A tyrosine near the target's N terminus marks one end of this binding site, where its ring lies against two of the binder's isoleucines. The target is a TauD/TfdA-like domain-containing protein from Sordariomycetes, and the binder is a 70-residue minibinder. Every structure and binding effect described here is computed, not measured.

Target sequence: MPRLSYARDPDHVRQISQHLEKVGMLKIKLGFPDSNSDYLRQLLHSLHEHHDHRLPISHSATRGWFWDVRPSQETGFQAADHHHHHQARSETMDDFPWHTDCSYEEPPPRYFALQVLQHDRYGGGTRLGELLPASARAALRAPEYRISIPAEFVKDPSRRHIRAAVLAAAGPGGGGGGEGPDDDDVDGESTTHLIRYREDILEPLTDRASRALAGREVRARATVHLRSSDLPAGSVILMDNRRWLHARNRVNDPARHLRRVRWDVRPFDGGGDAPESRA

Starting binder sequence: MEEREIEPGEELENLIGFSVRVEPDDDDDDYIVPPINIEITEDEITYYLVTIRRRNGRIRVYVRKLRTRR

Structure prediction before any mutation:
Amino acid sequence: MPRLSYARDPDHVRQISQHLEKVGMLKIKLGFPDSNSDYLRQLLHSLHEHHDHRLPISHSATRGWFWDVRPSQETGFQAADHHHHHQARSETMDDFPWHTDCSYEEPPPRYFALQVLQHDRYGGGTRLGELLPASARAALRAPEYRISIPAEFVKDPSRRHIRAAVLAAAGPGGGGGGEGPDDDDVDGESTTHLIRYREDILEPLTDRASRALAGREVRARATVHLRSSDLPAGSVILMDNRRWLHARNRVNDPARHLRRVRWDVRPFDGGGDAPESRA
Amino acid sequence: MEEREIEPGEELENLIGFSVRVEPDDDDDDYIVPPINIEITEDEITYYLVTIRRRNGRIRVYVRKLRTRR
């Protein structure tokens, strides 16, 4: 199919890879039906084969890479059992304040994509932006925060929290070589901080960590607002999850349906065996 | 290239399939990284760039079609 060949087109895939690295935000409007996400699946393969992205971790053998995000039904077994009241925030109709995805993972995924299968017909929308105080970077880089793992994502009942920093220094060479809380880096452009943030699960452990979070005046200086009408079925959003925050307005349409995938680039922190690599 | 000027907190709508709003802020040297917008049809791909600058309390929004190819 000609439209799927674009996801294999070397120039198109290179443009996407370059813009993900440089900007970290893309909106792609597919002018053709793709309810099975064949374009996105092929694009992820192309990024993996040619631009050092990892393939997404499969959610399960039957679901593969994708997670369908929609308001979940709570009327059945969850209503009968208090221990099953856990519903992912993304699967409620509530708003979702500024956050990055999976801030409780070690490490959080670098990228995600959202494909719109059914937009919110009665409201909704998504905001995108950068929320980083320049004067608080040293305090945000200190591992002085406790991040709770939401109950629905706890894999090990003995591990319900992690201790981490909000910002990681990525640097041009990767990994943080120099350590220490110094403030000599005042360059605020895209030079290399990786963020993990979600206020409702983030607890400061020191006074300076608390002040850094309270002083979050560095909100998105411009927000990109993707109204539901800006995201018809066939829209695909790609995001650098370690650079940008996103937020969701309250969902007003119970038929709203997004499809999400998350992936990483080649690890730089040495978290396990070296991955298989092919040129 | 198309240029628009907006006030802080104002939402500029219909900007090639998205809206933009710049939050109130006193800094004149804000760097704002806009999303790139890509439209794919059966026959062509079009790339759009949006740039948002805040200078001297003024917010200017620029839209440029980068290229179209088949």
């Amino acid at each position: 199919m000609p439209r799927l060949s674009y996801a294999r087109d070397p120039d198109h895939v290179r443009q996407i890879s370059q813009h993900l690295e440089k900007v970290g935000m893309l909106k792609i409007k597919l002018g053709f039906p793709d309810s099975n996400s064949d374009y996105l699946r092929q694009l992820l393969h192309s990024l993996h084969e040619h631009h050092d992205h990892r393939l997404p971790i499969s959610h399960s053998a039957t679901r593969g890479w994708f997670w369908d995000v929609r308001p979940s039904q709570e009327t059945g077994f969850q209503a009968a059992d208090h221990h099953h009241h856990h519903q992912a925030r993304s699967e409620t109709m509530d708003d979702f304040p500024w956050h990055t995805d999976c801030s409780y993972e070690e490490p959080p995924p670098r990228y995600f994509a959202l494909q719109v299968l059914q937009h919110d017909r009665y409201g909704g929308g998504t905001r995108l932006g950068e929320l980083l105080p320049a004067s608080a970077r040293a305090a945000l880089r200190a591992p002085e925060y406790r991040i709770s793992i939401p109950a629905e994502f706890v894999k090990d009942p003995s591990r319900r929290h992690i201790r981490a920093a909000v910002l990681a220094a990525a640097g041009p060479g990767g990994g943080g070589g120099g350590e220490g809380p110094d403030d000599d880096d005042v360059d605020g452009e895209s030079t290399t901080h990786l963020i993990r943030y979600r206020e409702d699960i983030l607890e400061p452990l020191t006074d300076r960590a608390s002040r850094a979070l309270a002083g979050r005046e560095v909100r998105a200086r411009a927000t990109v607002h993707l109204r539901s009408s800006d995201l018809p079925a066939g829209s695909v959003i790609l995001m650098d999850n370690r650079r940008w925050l996103h937020a969701r307005n309250r969902v007003n349409d119970p038929a709203r349906h997004l499809r999400r995938v998350r992936w990483d680039v080649r690890p730089f922190d040495g978290g396990g065996d070296a991955p298989e690599s092919r040129a | 290239m198309e240029e628009r000027e907006i006030e802080p907190g104002e939402e500029l709508e219909n900007l090639i399939g998205f809206s933009v709003r710049v939050e109130p802020d006193d800094d004149d040297d804000d760097y704002i990284v806009p999303p790139i917008n890509i439209e794919i049809t059966e026959d062509e791909i079009t790339y759009y760039l949006v740039t948002i600058r805040r200078r001297n309390g003024r917010i200017r929004v620029y839209v440029r079609k980068l290229r179209t190819r088949r």

That tyrosine is the target's Y6, and the isoleucines are I40 and I45. The starting binder pairs with two target strands through backbone hydrogen bonds. Its fourth strand (I36, I38, I40) runs along the target's K27 to G31, while its S19, R21 and E23, in and just beyond the second strand, pair with the target's H225, T223 and R221. Each variant is made from and compared with the best design so far, called the parent, and all substitutions are in the binder.

## Variant 1: G17K

G17K leaves predicted binding about the same. This loop position hydrogen-bonds to the target's K27 through its backbone, which lysine does just as glycine did. The new side chain finds no steady partner, and the parent keeps its glycine.

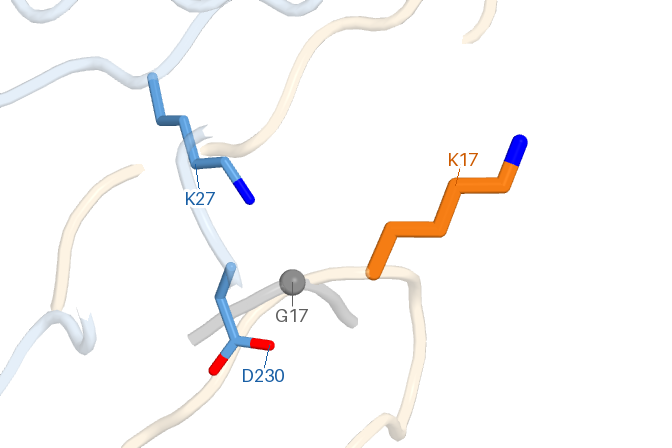
G17K beside the target's K27 and D230, with the old residue in gray, the new side chain in orange and target residues in blue. Dashes in these pictures mark polar contacts in a single prediction; some don't hold up in repeat predictions, and the text doesn't count them.

## Variant 2: I16L and I36L

Together, I16L and I36L are predicted to improve binding. Loop residue 16, which had no steady target contact, now makes a backbone hydrogen bond to the target's K27. In the fourth strand, L36 lies against the target's H19 and L26 and pairs with K27, as the isoleucine did. Farther along, the binder's I40 picks up the target's F32. Moving the side-chain branch away from the backbone may let the chain settle differently, but neither substitution can be credited alone. Both are carried forward.

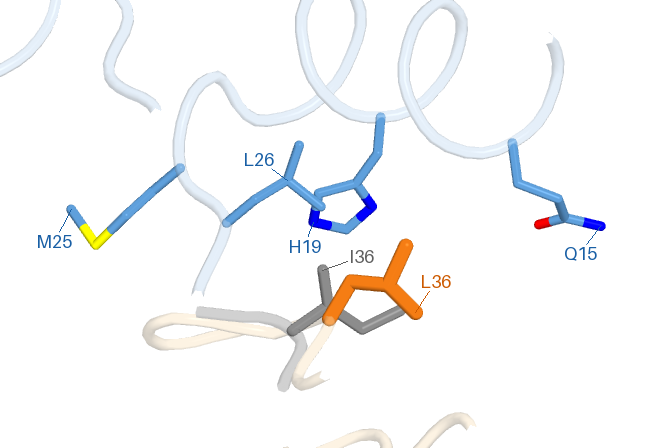
I36L among the target's Q15, H19, M25 and L26.

## Variant 3: I45N and R70N

The calculation disfavors I45N with R70N. In the parent, I45 of the fifth strand rests against the target's Y6 and H12, while the terminal R70 only grazes Y6. The variant cannot be placed reliably on the target, so its contacts are unknown. Putting a polar amide where a hydrocarbon covered two rings is the likelier cause, though the substitutions are not tested apart. Neither is kept.

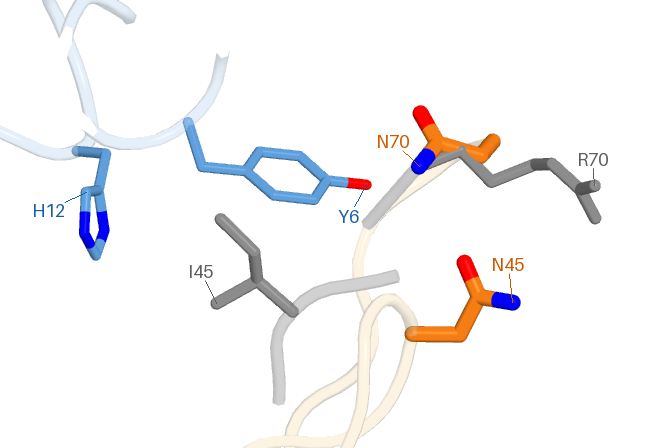
I45N and R70N laid onto the parent's pose, with the target's Y6 and H12.

## Variant 4: I40P

With I40P, the design is less likely to bind, by the model. The parent's I40 nestles among the target's Y6, I28, L30, F32 and Y39, and its backbone pairs with K29 and G31. No dependable pose emerges for the variant. Proline lacks an amide hydrogen and fits poorly in a paired strand, so it probably compromises both pairing and packing. I40 stays.

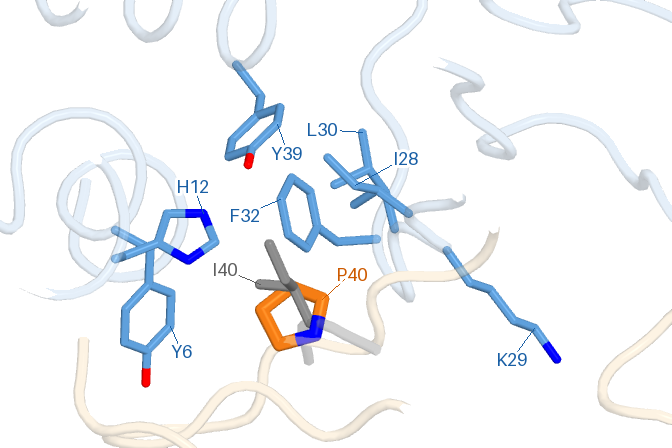
I40P superposed on the parent's pose, amid the target's Y6, I28, K29, L30, F32 and Y39.

## Variant 5: L36T

L36T is computed to be unfavorable. The leucine covers the target's H19 and L26 while pairing with K27, and with threonine the model finds no convincing way to seat the binder. Threonine is comfortable in strands and branches at the same carbon as the original isoleucine, so its smaller size and polar hydroxyl are the more plausible problems. The parent retains L36.

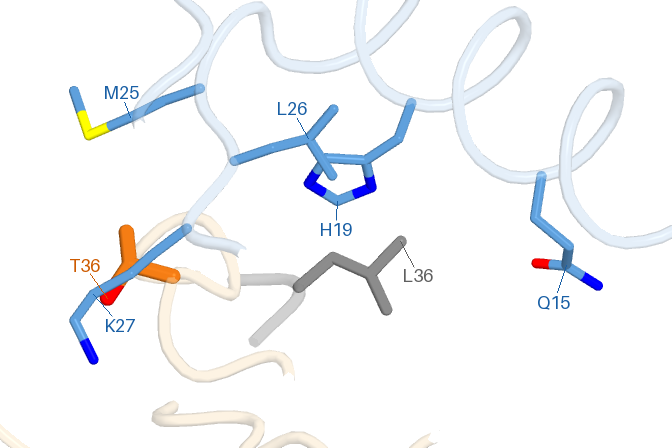
L36T laid onto the parent's pose, near the target's H19, L26 and K27.

## Variant 6: I32E and I40P

Combining I32E with I40P is predicted to impair binding severely. Again the placement is uncertain, and proline presumably disrupts the fit against the target's Y6 and I28 to F32. The binder's I32, in the third strand, has no steady target contact. The larger penalty than with I40P alone suggests that glutamate adds a cost, perhaps to the binder's own fold, but the contacts cannot show this. Both are discarded.

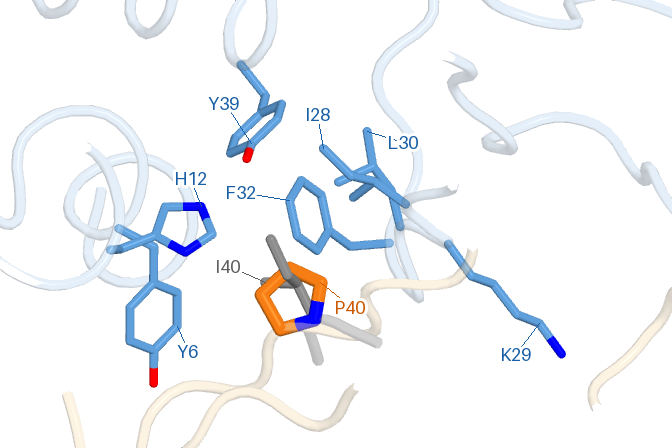
I40P from this pair, overlaid on the parent's pose with the target's Y6, I28, L30, F32 and Y39.

## Variant 7: R21T and R53K

The pair R21T and R53K is computed to be roughly neutral. Position 21, in the second strand, pairs with the target's T223 through main-chain atoms, and threonine preserves that. Position 53, in the fifth strand, has no lasting contact with the target as either arginine or lysine. The parent is unchanged.

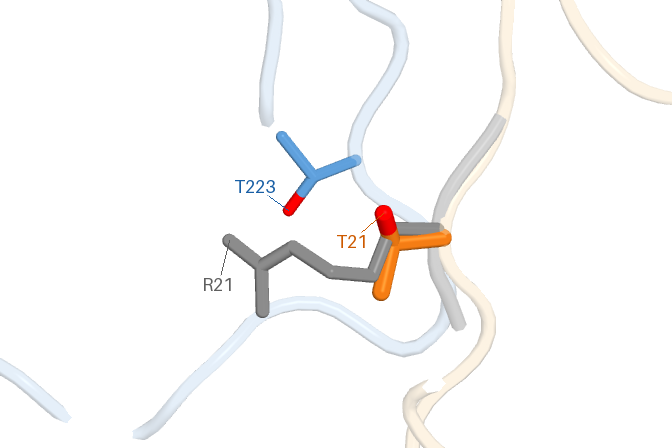
R21T opposite the target's T223.

## Variant 8: N37L

N37L is strongly favored by the calculation. The asparagine, in the fourth strand, only brushes the target's K27, whereas leucine packs against it. A lysine has a long hydrocarbon stem beneath its charge, and covering that stem probably reinforces the strand pairing.

Elsewhere, the binder's V33 meets the target's W244, its P34 makes a backbone hydrogen bond to the target's H19, and its Y47 settles against the target's H12. The backbone bond from the binder's L16 to K27 disappears, so it seems dispensable. This variant becomes the parent.

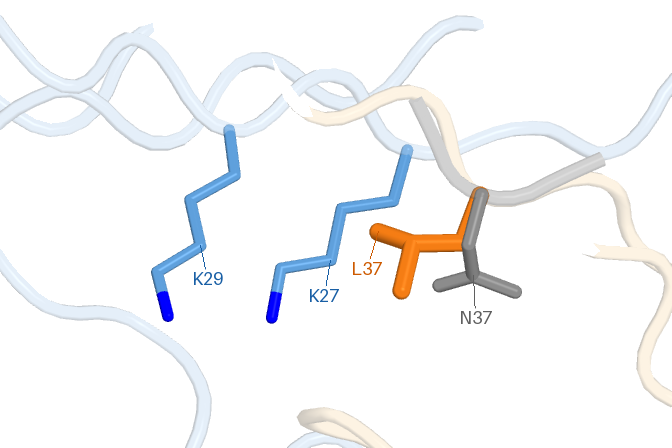
N37L alongside the target's K27 and K29.

## Variant 9: E42W and R67Y

E42W with R67Y is predicted to impair binding. In the loop after the fourth strand, tryptophan touches the target's M1, R3 and F32 but gives up glutamate's salt bridge to R3. In the sixth strand, tyrosine keeps a hydrogen bond to the target's Q15 but loses arginine's salt bridge to D11. The binder's backbone pairing with the target's R221, T223 and H225 also goes. Added aromatic surface apparently does not repay these losses, and neither substitution is kept.

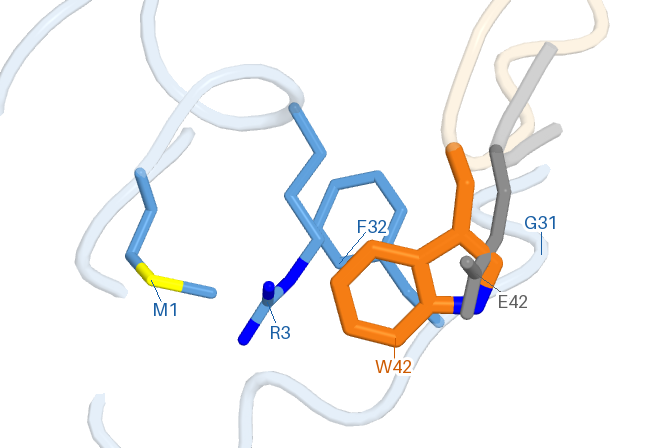
E42W with the target's M1, R3, G31 and F32.

## Variant 10: L37V and E42D

By the model, L37V and E42D together make binding less likely. Aspartate preserves the packing and salt bridge with the target's R3, but valine scarcely reaches the target's K27, and the binder's Y47 stops packing against the target's H12. The shortened residue 37 is the natural suspect, though it is not isolated here: a nonpolar side chain may help only if it reaches the lysine. The parent stands.

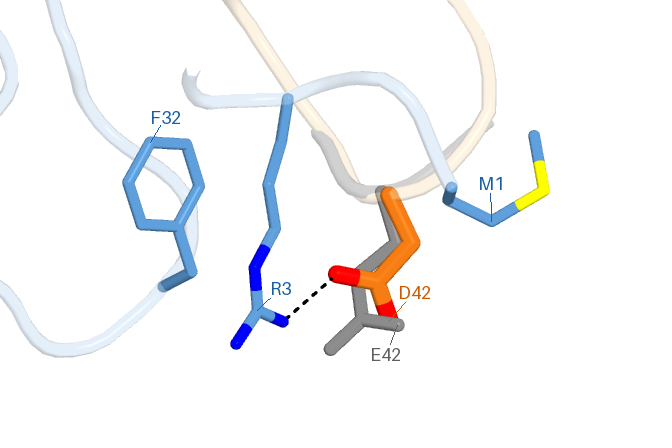
E42D near the target's M1, R3 and F32.

## Variant 11: R21Q and D30K

The combination of R21Q and D30K is computed to be unfavorable. Glutamine maintains the pairing with the target's T223 and adds hydrogen bonding to T223 and R127. Loop residue 30 trades a glancing contact with the target's E189 for one with R221. The binder's I32 gains the target's A222, while its Y47 loses packing against the target's H12. Lysine near an arginine could be unwelcome, but these contacts do not clearly explain the result. Both substitutions are dropped.

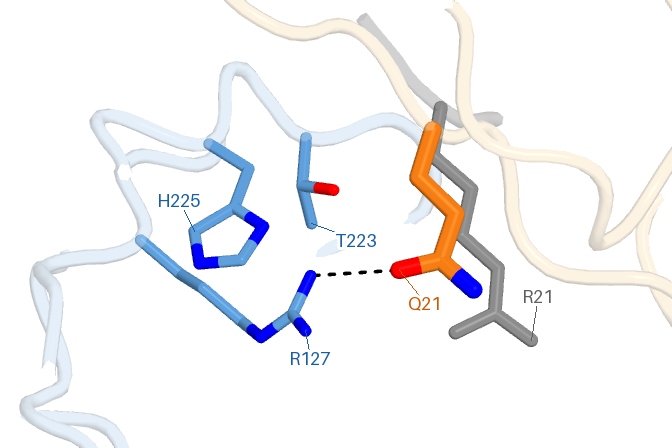
R21Q with the target's R127, T223 and H225.

## Variant 12: I40V and I45L

The calculation heavily disfavors I40V with I45L. V40 retains its backbone pairing and still touches the target's Y6, L30 and Y39, but no longer reaches I28 or F32. L45 keeps the target's Y6 and H12 as partners. The binder also loses packing from I38 to the target's I28 and from Y47 to the target's H12, along with R67's hydrogen bond to the target's Q15.

New backbone bonds from the binder's D43 and E44 to Y6 do not make up the difference. The hydrophobic cluster seems sensitive to exact shape, although the blame cannot be divided. Both isoleucines stay.

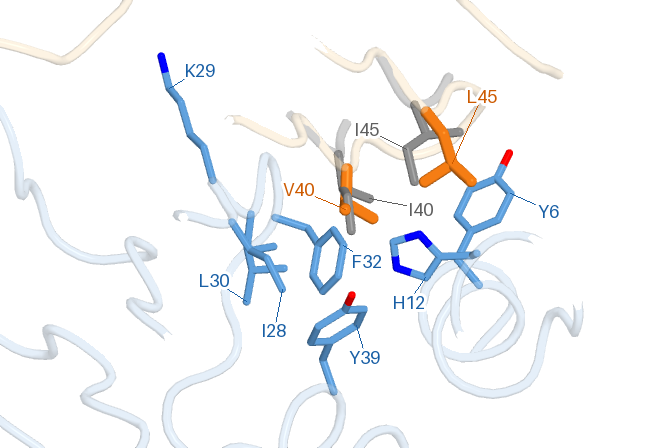
I40V and I45L with the target's Y6, H12, I28, L30, F32 and Y39.

## Variant 13: S19E

S19E is predicted to impair binding sharply. The serine, in the second strand, pairs with the target's H225, lies against R227 and hydrogen-bonds to D230. Glutamate keeps the pairing and forms a salt bridge with R227, but brings its negative charge close to D230. Meanwhile, the binder's E13 loses its own salt bridge and packing with R227, and its E11 loses a hydrogen bond to H225. The new bridge appears merely to replace an old one while adding repulsion. S19 is retained.

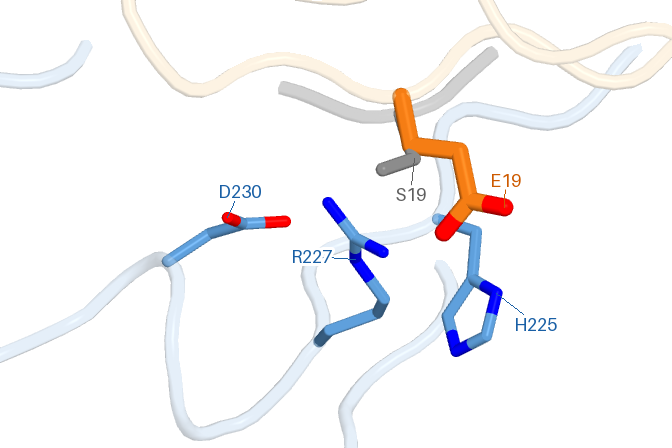
S19E among the target's H225, R227 and D230.

## Variant 14: I38Y

I38Y makes the design much less likely to bind, by the model. At the middle of the fourth strand, isoleucine fits against the target's H12, I16 and I28 and pairs with K27 and K29. Tyrosine only skims those two lysines. Its ring is probably too large for the space and pushes the strands apart. The binder also loses hydrogen bonds to the target's H19 and H225, though it gains backbone bonds to Y6. The parent keeps I38.

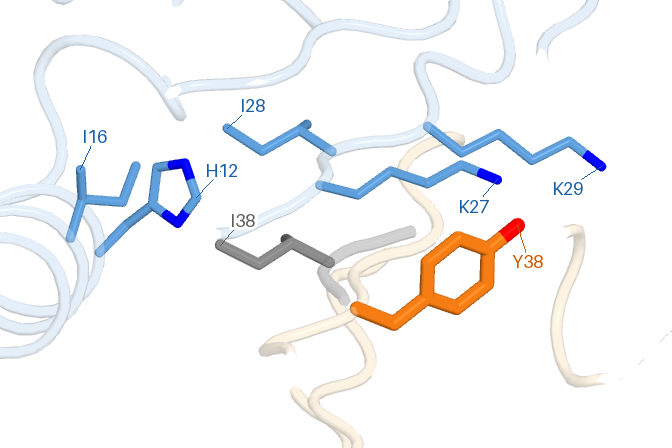
I38Y with the target's H12, I16, K27, I28 and K29.

## Variant 15: P34E and T41K

P34E with T41K is computed to be favorable. These positions lie in the loops flanking the fourth strand. E34 keeps the backbone hydrogen bond to the target's H19 but sheds proline's packing against V23, D185 and V186. Residue 41 exchanges faint contacts with the target's R3 and F32 for one with Y6.

The binder's F18 gains the target's M25, while its E23 loses pairing with the target's R221 and its Y47 loses packing against the target's H12. The contacts offer no clear reason for the gain. Both substitutions pass into the new parent.

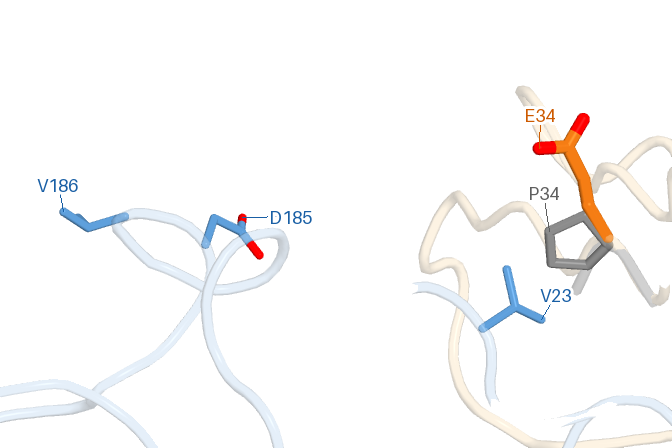
P34E near the target's V23, D185 and V186.

## Variant 16: P24F and L66R

P24F with L66R is disfavored by the calculation. Neither position had a steady target contact. Now F24, in a loop, rests on the target's A222, and R66, in the sixth strand, forms a salt bridge with the target's D11. The pose shifts, however: the binder's R21 pairs with the target's H225 and its E23 with T223, a slip of two residues. The binder's E11, E13 and G17 lose contacts with the target's H225, R227 and K27, respectively. The rearrangement plausibly costs more than the new contacts provide, and the variant is set aside.

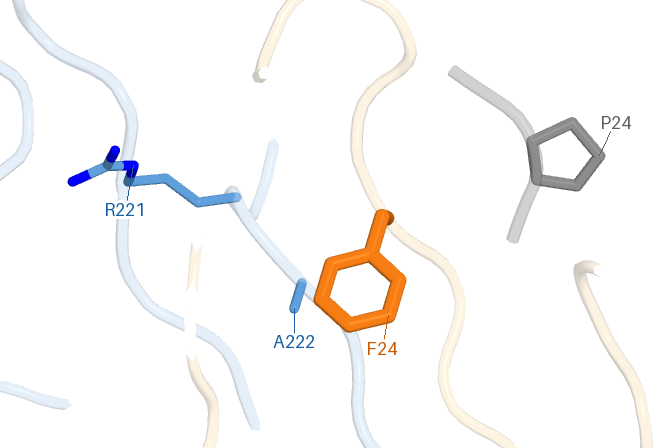
P24F beside the target's R221 and A222, with the parent laid onto the variant's pose.

## The resulting design

The best design is variant 15, which carries I16L, P34E, I36L, N37L and T41K. By the model it is far more likely to bind than the starting design, and its interface is predicted with confidence.

Final binder sequence: MEEREIEPGEELENLLGFSVRVEPDDDDDDYIVEPLLIEIKEDEITYYLVTIRRRNGRIRVYVRKLRTRR

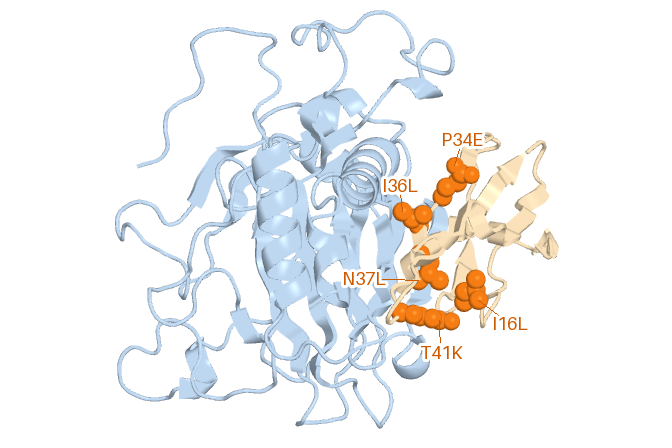
The final complex, with the target in pale blue, the binder in pale orange and side chains that differ from the start as orange spheres.

## What this target wants

The predictions favor a binder strand paired with the target's M25 to G31 and carrying closely fitted aliphatic side chains. These are leucine at 36 against the target's H19 and L26, leucine at 37 against K27, isoleucine at 38 against H12, I16 and I28, and isoleucine at 40 in the cluster around Y6, supported by the binder's I45. N37L is the only gain traced to a single substitution.

Along the target's T223 to H225, the pairing relies mainly on backbone atoms. Binder position 21 accepts arginine or threonine, while at 19 the model prefers small, neutral serine to an acid near the target's D230. Around the edges, the favored design keeps acidic residues at 13, 39 and 42 for the target's R227, K29 and R3, and arginines at 67 and 69 for the patch formed by the target's D9 and D11.

The predictions argue against proline at 40, a bulky ring at 38 and a small polar residue at 36. Less directly, the paired substitutions warn against shortening 37 or 40, altering I45, exchanging salt bridges for aromatics, and adding contacts that pull the strands out of register.